Reading a nanobody interface, edit by edit

A tryptophan on a strand, near a loop rich in acidic residues, marks the binding site on our target, a DUF6881 domain-containing protein from Enterobacterales. The structures and binding effects described here may be plausible, but all are computed and none is measured.

The target sequence is: MKYIKVHWDHLFDDEPTELYSEIDDSRYEVRKVEVFSTGELIFSDQSTPKDISTLGELPIPSLNEINKDSQFKAIYIDADEFENVWIKAIKK

The starting nanobody is: QVQLVESGGALVQPGGSLRLSCAASGFTVNDYRMSWYRQAPGKEREWVAAIHSESGQTSYEDSVKGRFTISRDDARNTVYLQMNSLKPEDTAVYYCARYAPQDVYVPLYWGQGTQVTVSS

Here is the predicted structure of the unmutated complex.
Amino acid sequence: MKYIKVHWDHLFDDEPTELYSEIDDSRYEVRKVEVFSTGELIFSDQSTPKDISTLGELPIPSLNEINKDSQFKAIYIDADEFENVWIKAIKK
Amino acid sequence: QVQLVESGGALVQPGGSLRLSCAASGFTVNDYRMSWYRQAPGKEREWVAAIHSESGQTSYEDSVKGRFTISRDDARNTVYLQMNSLKPEDTAVYYCARYAPQDVYVPLYWGQGTQVTVSS
């Protein structure tokens, strides 16, 4: 598994400003946490019903590709950083 | 059925301008994040510009900033790419693309493309 944090620089109320993804070897999201400017956390995993899931249906592109759009700042993170935000999201 | 049809590609001299159009059907362009991509001969497809749903906030690849403008017309359900100060390296097939709500990094639907050639 790899772990990605993406900062999304925007002023929308209805989109997250930070996205945390756990991705498999084929780069599909298996867990995701969305962080909103309000501090609200929304989480999804493979058991989340599709009508409310925030998991992407496509492989996550390379970080270089994501970072070509100046609205995004994407980095790899370790599993501990992802788990910390995941635990915070599921306790709500 | 989602369809995206690009038009406006042409042969133009360096320093020239073109406006590309992307006529959409099967959805409302205002409801989705939309992008232009391009693919030069022998290269991978690359992102050029994006326009966010409803808010209309835009973003651009560094090499086109200040030269290209993405916009949309909700009444015509059409997305545009105004390209100014064109350079030979802008030569490519240009694709209109629509994202799914959950896949903000990579588009789900693509048009057929329109050829832009910048040559003296």

Numbering runs sequentially along each chain, without an antibody scheme. Each design edits the parent sequence, meaning the best nanobody so far, and is compared with it.

In the binder's CDR3 loop, Asp103 lies against target Gly56 and Leu58 and hydrogen-bonds to the backbone of Glu57 and Leu58. Could D103W weaken the interaction? Yes, it is predicted to, and the edit is dropped. Tryptophan spreads over target Gly56 and Leu58 through Pro61, but that apparently cannot repay the lost hydrogen bonds.

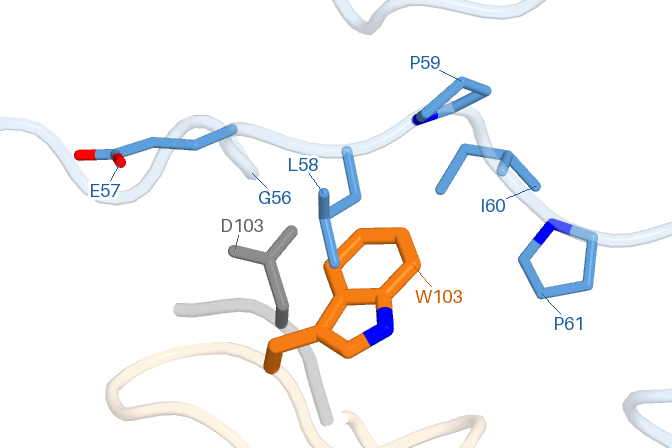
D103W is shown with the old side chain gray, the new one orange, and target Gly56 through Pro61 blue. Here and below, any dashes link polar atoms that lie close in one sampled model; the description keeps to bonds found in a majority of the models.

Judge Q102G, which removes a CDR3 side chain resting on target Thr54: does binding drop? No, predicted binding holds steady, and the parent sequence stays. The glycine backbone hydrogen-bonds to target Lys32, perhaps offsetting the lost packing.

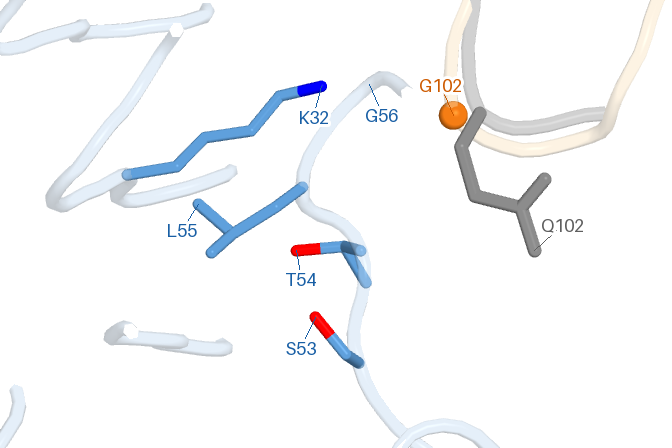
Q102G is shown with target Lys32 and Ser53 through Gly56.

Binder Ser55, in CDR2, touches target Phe12. Will S55T, together with Q102S beside target Thr54, let the binder engage more strongly? No, about as strongly in the model, so neither is kept. Thr55 only grazes target Asp13, while Ser102 retains the Thr54 contact and bonds through its backbone to target Lys32. Position 102 seems tolerant of small residues.

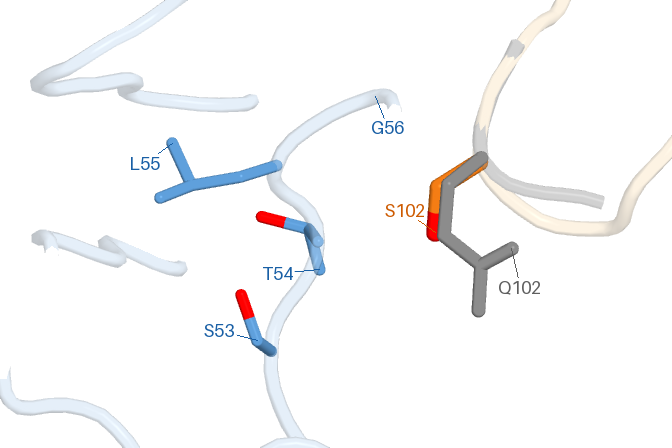
Q102S is shown with target Ser53 through Gly56.

In CDR2, His52 meets target Trp8, Phe12 and Glu15, while CDR3's Tyr105 sits in a hydrophobic pocket of target Val6, Ile60, Pro61, Ile66 and Phe72. Could H52F with Y105L weaken the interaction? Unlikely; it is expected to stay similar, and the parent sequence stands. Phe52 keeps the same partners and Leu105 all but Pro61, which may preserve enough nonpolar packing.

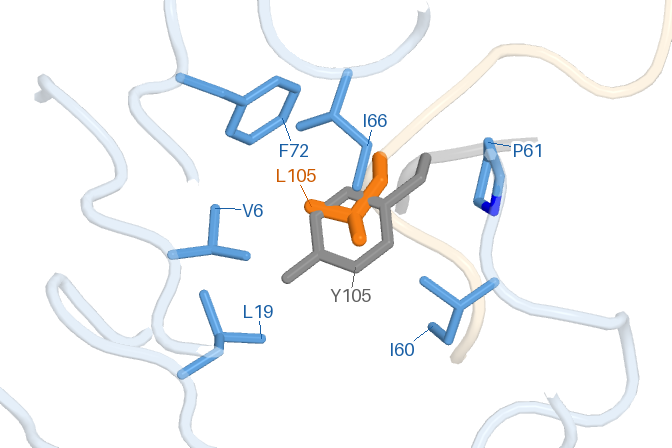
Y105L is shown with target Val6, Leu19, Ile60, Pro61, Ile66 and Phe72.

Judge P107Q, at a CDR3 proline that just brushes target Leu58: does binding drop? Yes, predicted binding drops, so proline stays. Glutamine finds no lasting partner. The contacts explain little here, though proline's rigidity may help shape the loop.

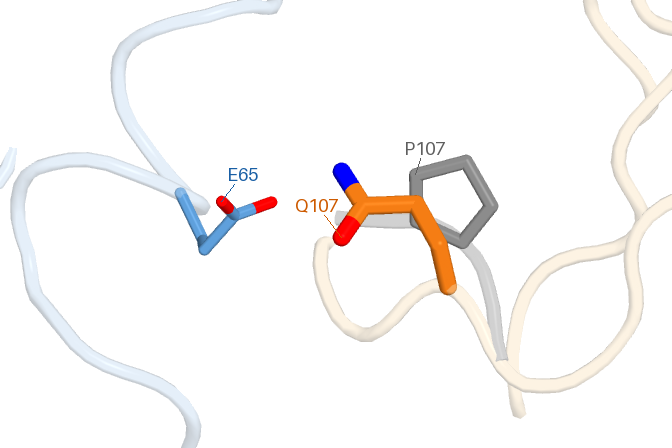
P107Q is shown near target Glu65, with the old binder laid onto the new pose.

CDR2's Ser59 hydrogen-bonds to target Asp69 and Gln71, and binder Asp103 holds the target backbone at Glu57 and Leu58. Will S59D with D103E let the binder engage more strongly? Yes, more strongly by prediction, and both enter the parent sequence. Asp59 lies along target His10, Leu11 and Phe12, bonding to the Leu11 backbone, while Glu103 keeps both backbone bonds. Glutamate's longer reach may suit that stretch, but this design cannot separate the edits.

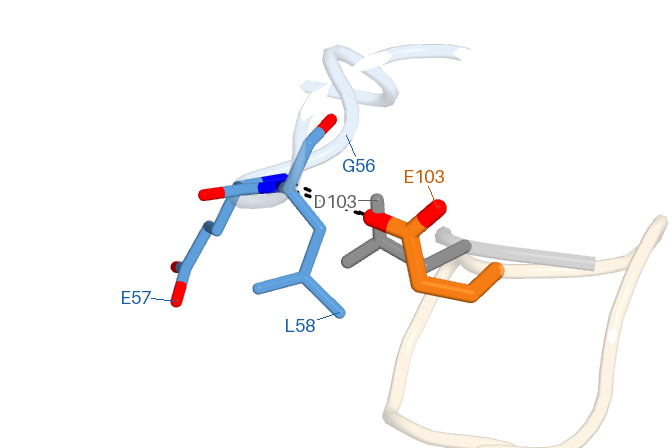
D103E is shown with target Gly56, Glu57 and Leu58.

CDR2's Ala50 skims target Phe12, and binder Tyr105 occupies the pocket. Could A50L with Y105G weaken the interaction? Yes, the predicted loss is large, and both are discarded. The model cannot place this binder reliably. Emptying the pocket is a plausible cause, though leucine could also crowd the interface.

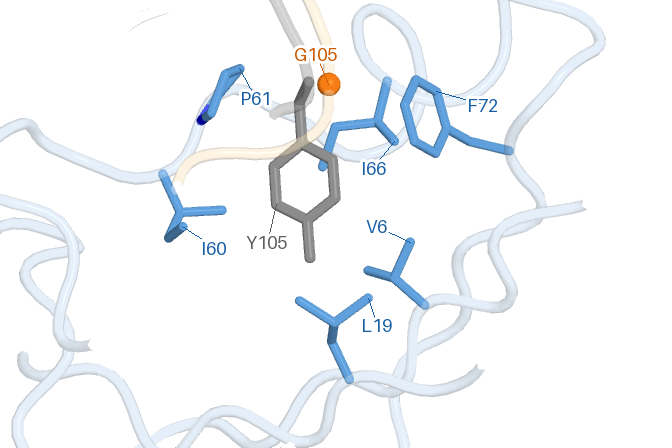
Y105G is shown with target Val6, Leu19, Ile60, Pro61, Ile66 and Phe72.

Binder His52 now rests against target Phe12 and Glu15 and hydrogen-bonds to Asp14 and Glu15. Judge H52D, paired with Y105M in the pocket: does binding drop? Yes, computed binding falls steeply, and neither is kept. No dependable bound arrangement emerges. Aspartate may be repelled by the acidic loop, but methionine's share is unknown.

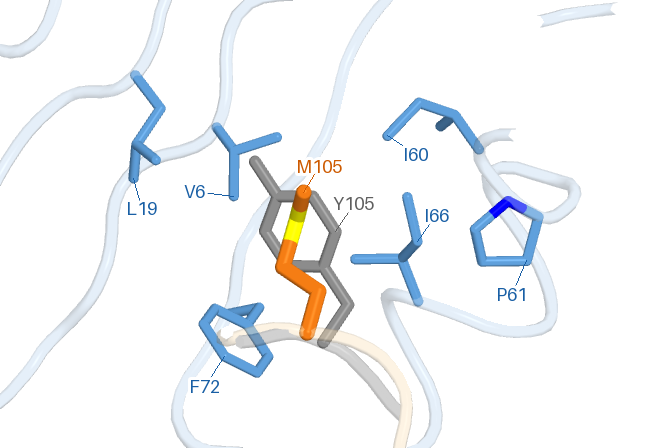
Y105M is shown with target Val6, Leu19, Ile60, Pro61, Ile66 and Phe72.

Will H52K alone, replacing that histidine beside target Phe12, Asp14 and Glu15, let the binder engage more strongly? Yes, modelled binding strengthens, and the edit is carried forward. Lysine keeps the packing and forms salt bridges with Asp14 and Glu15, so complementary charge is the likely reason.

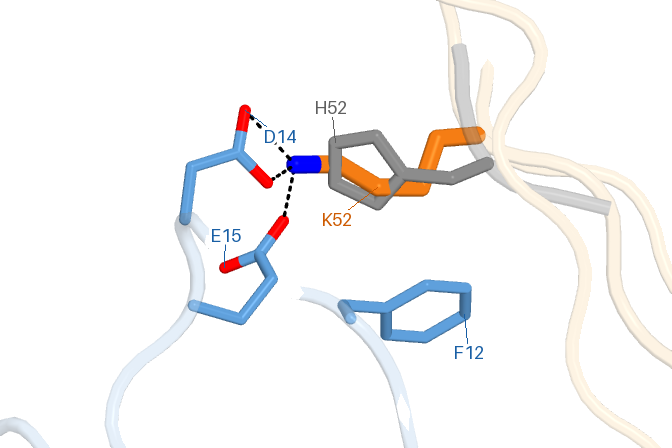
H52K is shown with target Phe12, Asp14 and Glu15.

CDR3's Leu108 has no consistent contact with the target. Could L108D weaken the interaction? Unlikely; it is predicted to strengthen it, and joins the parent sequence. Aspartate has no regular partner either, but binder Glu103 regains its contact with target Gly56 and its bond to the Leu58 backbone. Any benefit is probably indirect, and the contacts leave its cause unsettled.

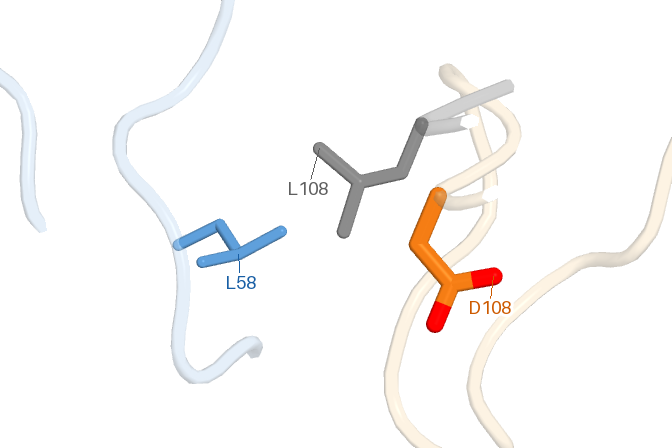
L108D is shown with target Leu58.

Judge A50G with Y105F, trimming the alanine near target Phe12 and the pocket tyrosine's hydroxyl: does binding drop? Yes, it drops in the model, and both are set aside. Gly50 still skims Phe12, while Phe105 loses target Pro61. Leu105 also loses that contact with no net penalty in its design, so the cause may lie elsewhere, perhaps in glycine's flexibility.

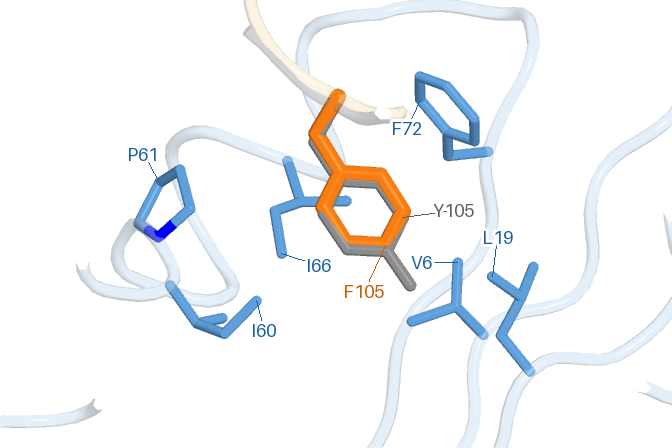
Y105F is shown with target Val6, Leu19, Ile60, Pro61, Ile66 and Phe72.

In CDR2, Thr58 lightly touches target Leu11 and Phe12, and its neighbour Asp59 lies along target His10 through Phe12. Will T58Q with D59S let the binder engage more strongly? No, predicted strength is about the same, and the parent sequence stays. Gln58 remains peripheral and Ser59 keeps only Phe12. New contacts, from binder Arg33 to target Phe12 and binder Trp47 to target Asp69, may compensate.

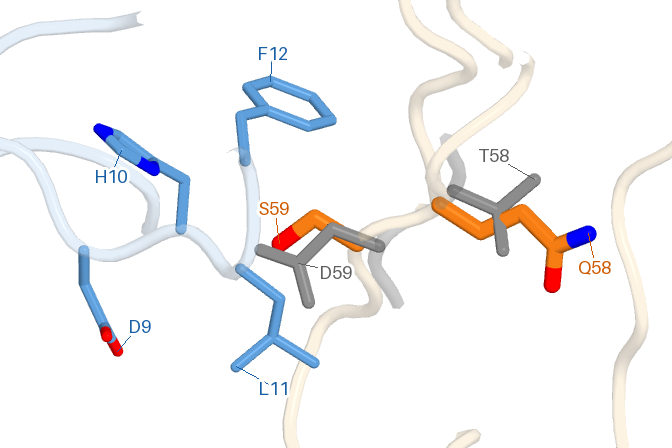
D59S and T58Q are shown with target Asp9 through Phe12.

Could Y105W, enlarging the ring that sits in the target's hydrophobic pocket, weaken the interaction? Yes, it is expected to weaken it greatly, so tyrosine remains. Tryptophan reaches target Leu19 but loses Pro61, and binder Glu103 loses its bond to the target's Leu58 backbone. The larger ring probably fits only by shifting the loop.

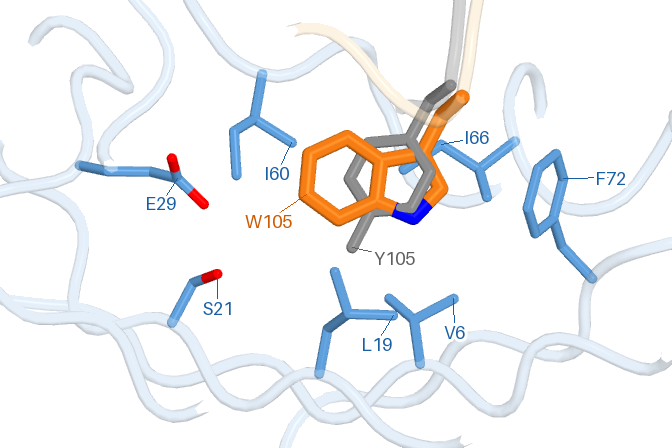
Y105W is shown with target Val6, Leu19, Ser21, Glu29, Ile60, Ile66 and Phe72.

Judge Y99Q, at a CDR3 tyrosine that hardly reaches target Asp69 and Gln71: does binding drop? Yes, computed binding drops, and the edit is left behind. Glutamine makes no persistent contact. So faint a lost contact explains little; the ring may instead support the binder's own loop.

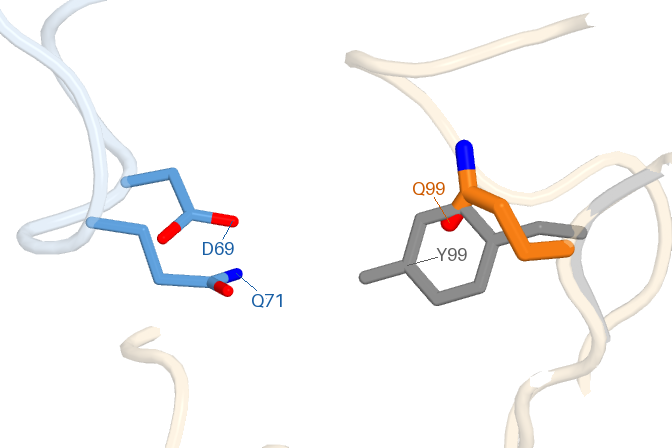
Y99Q is shown with target Asp69 and Gln71.

Binder Lys52 pairs with target Asp14 and Glu15. Will K52Y let the binder engage more strongly? No, less strongly by prediction, so lysine stays. Tyrosine still leans on target Phe12 and Glu15 but forms no salt bridges, which again suggests that charge matters here.

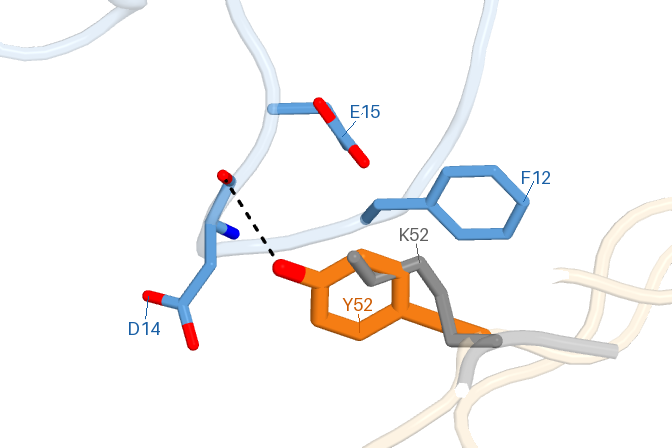
K52Y is shown with target Phe12, Asp14 and Glu15.

Could D59S alone, giving up the aspartate's bond to the target's Leu11 backbone, weaken the interaction? Unlikely; modelled binding stays similar, and the parent sequence is retained. Serine touches target Phe12, and binder Trp47 regains target Asp69. Aspartate seems dispensable in this setting, hinting that D103E supplies the gain in their shared design.

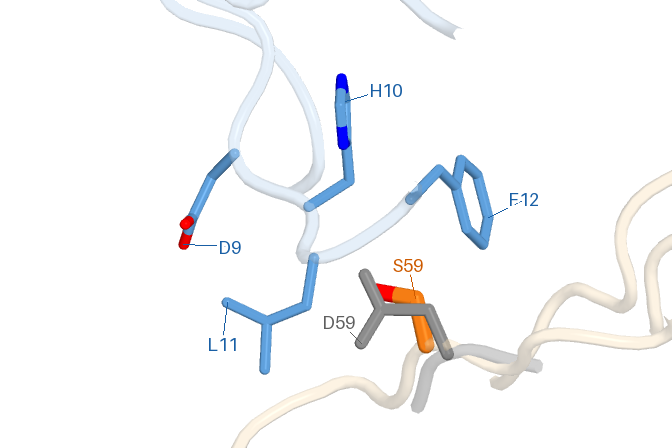
D59S is shown with target Asp9 through Phe12.

The best design overall carries H52K, S59D, D103E and L108D, and is predicted to bind far better than the start. Its sequence is: QVQLVESGGALVQPGGSLRLSCAASGFTVNDYRMSWYRQAPGKEREWVAAIKSESGQTDYEDSVKGRFTISRDDARNTVYLQMNSLKPEDTAVYYCARYAPQEVYVPDYWGQGTQVTVSS

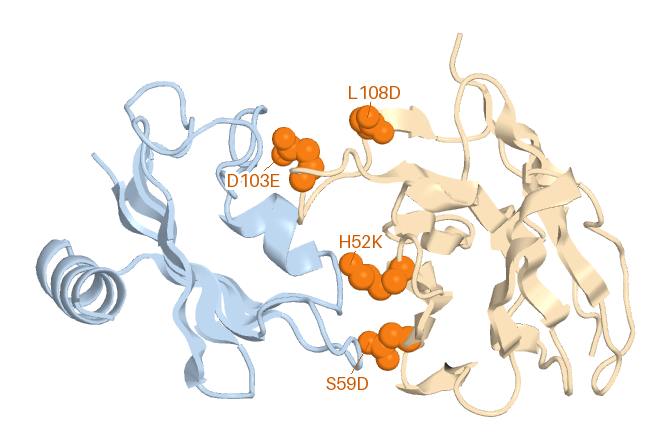
The whole final complex is shown with the target pale blue, the binder pale orange, and side chains that differ from the start as orange spheres.

What, then, does this target want? The predictions favor a positive side chain at binder position 52, facing target Asp14 and Glu15, and a carboxylate at 103, probably best as glutamate, against the target backbone at Glu57 and Leu58. They favor tyrosine at 105 in the hydrophobic pocket, although leucine is tolerated alongside H52F. Next to it, binder Val104 covers target Trp8, Leu19 and Phe72 in the final model.

The predictions also favor binder Tyr99, Pro107 and Asp108 despite little direct contact, while positions 55, 58, 59 and 102 accept the alternatives tried. They argue against tryptophan at 103 or 105 and against giving up the charge at 52. On the less certain evidence of paired edits, they also disfavor an acid at 52 and an emptied pocket at 105.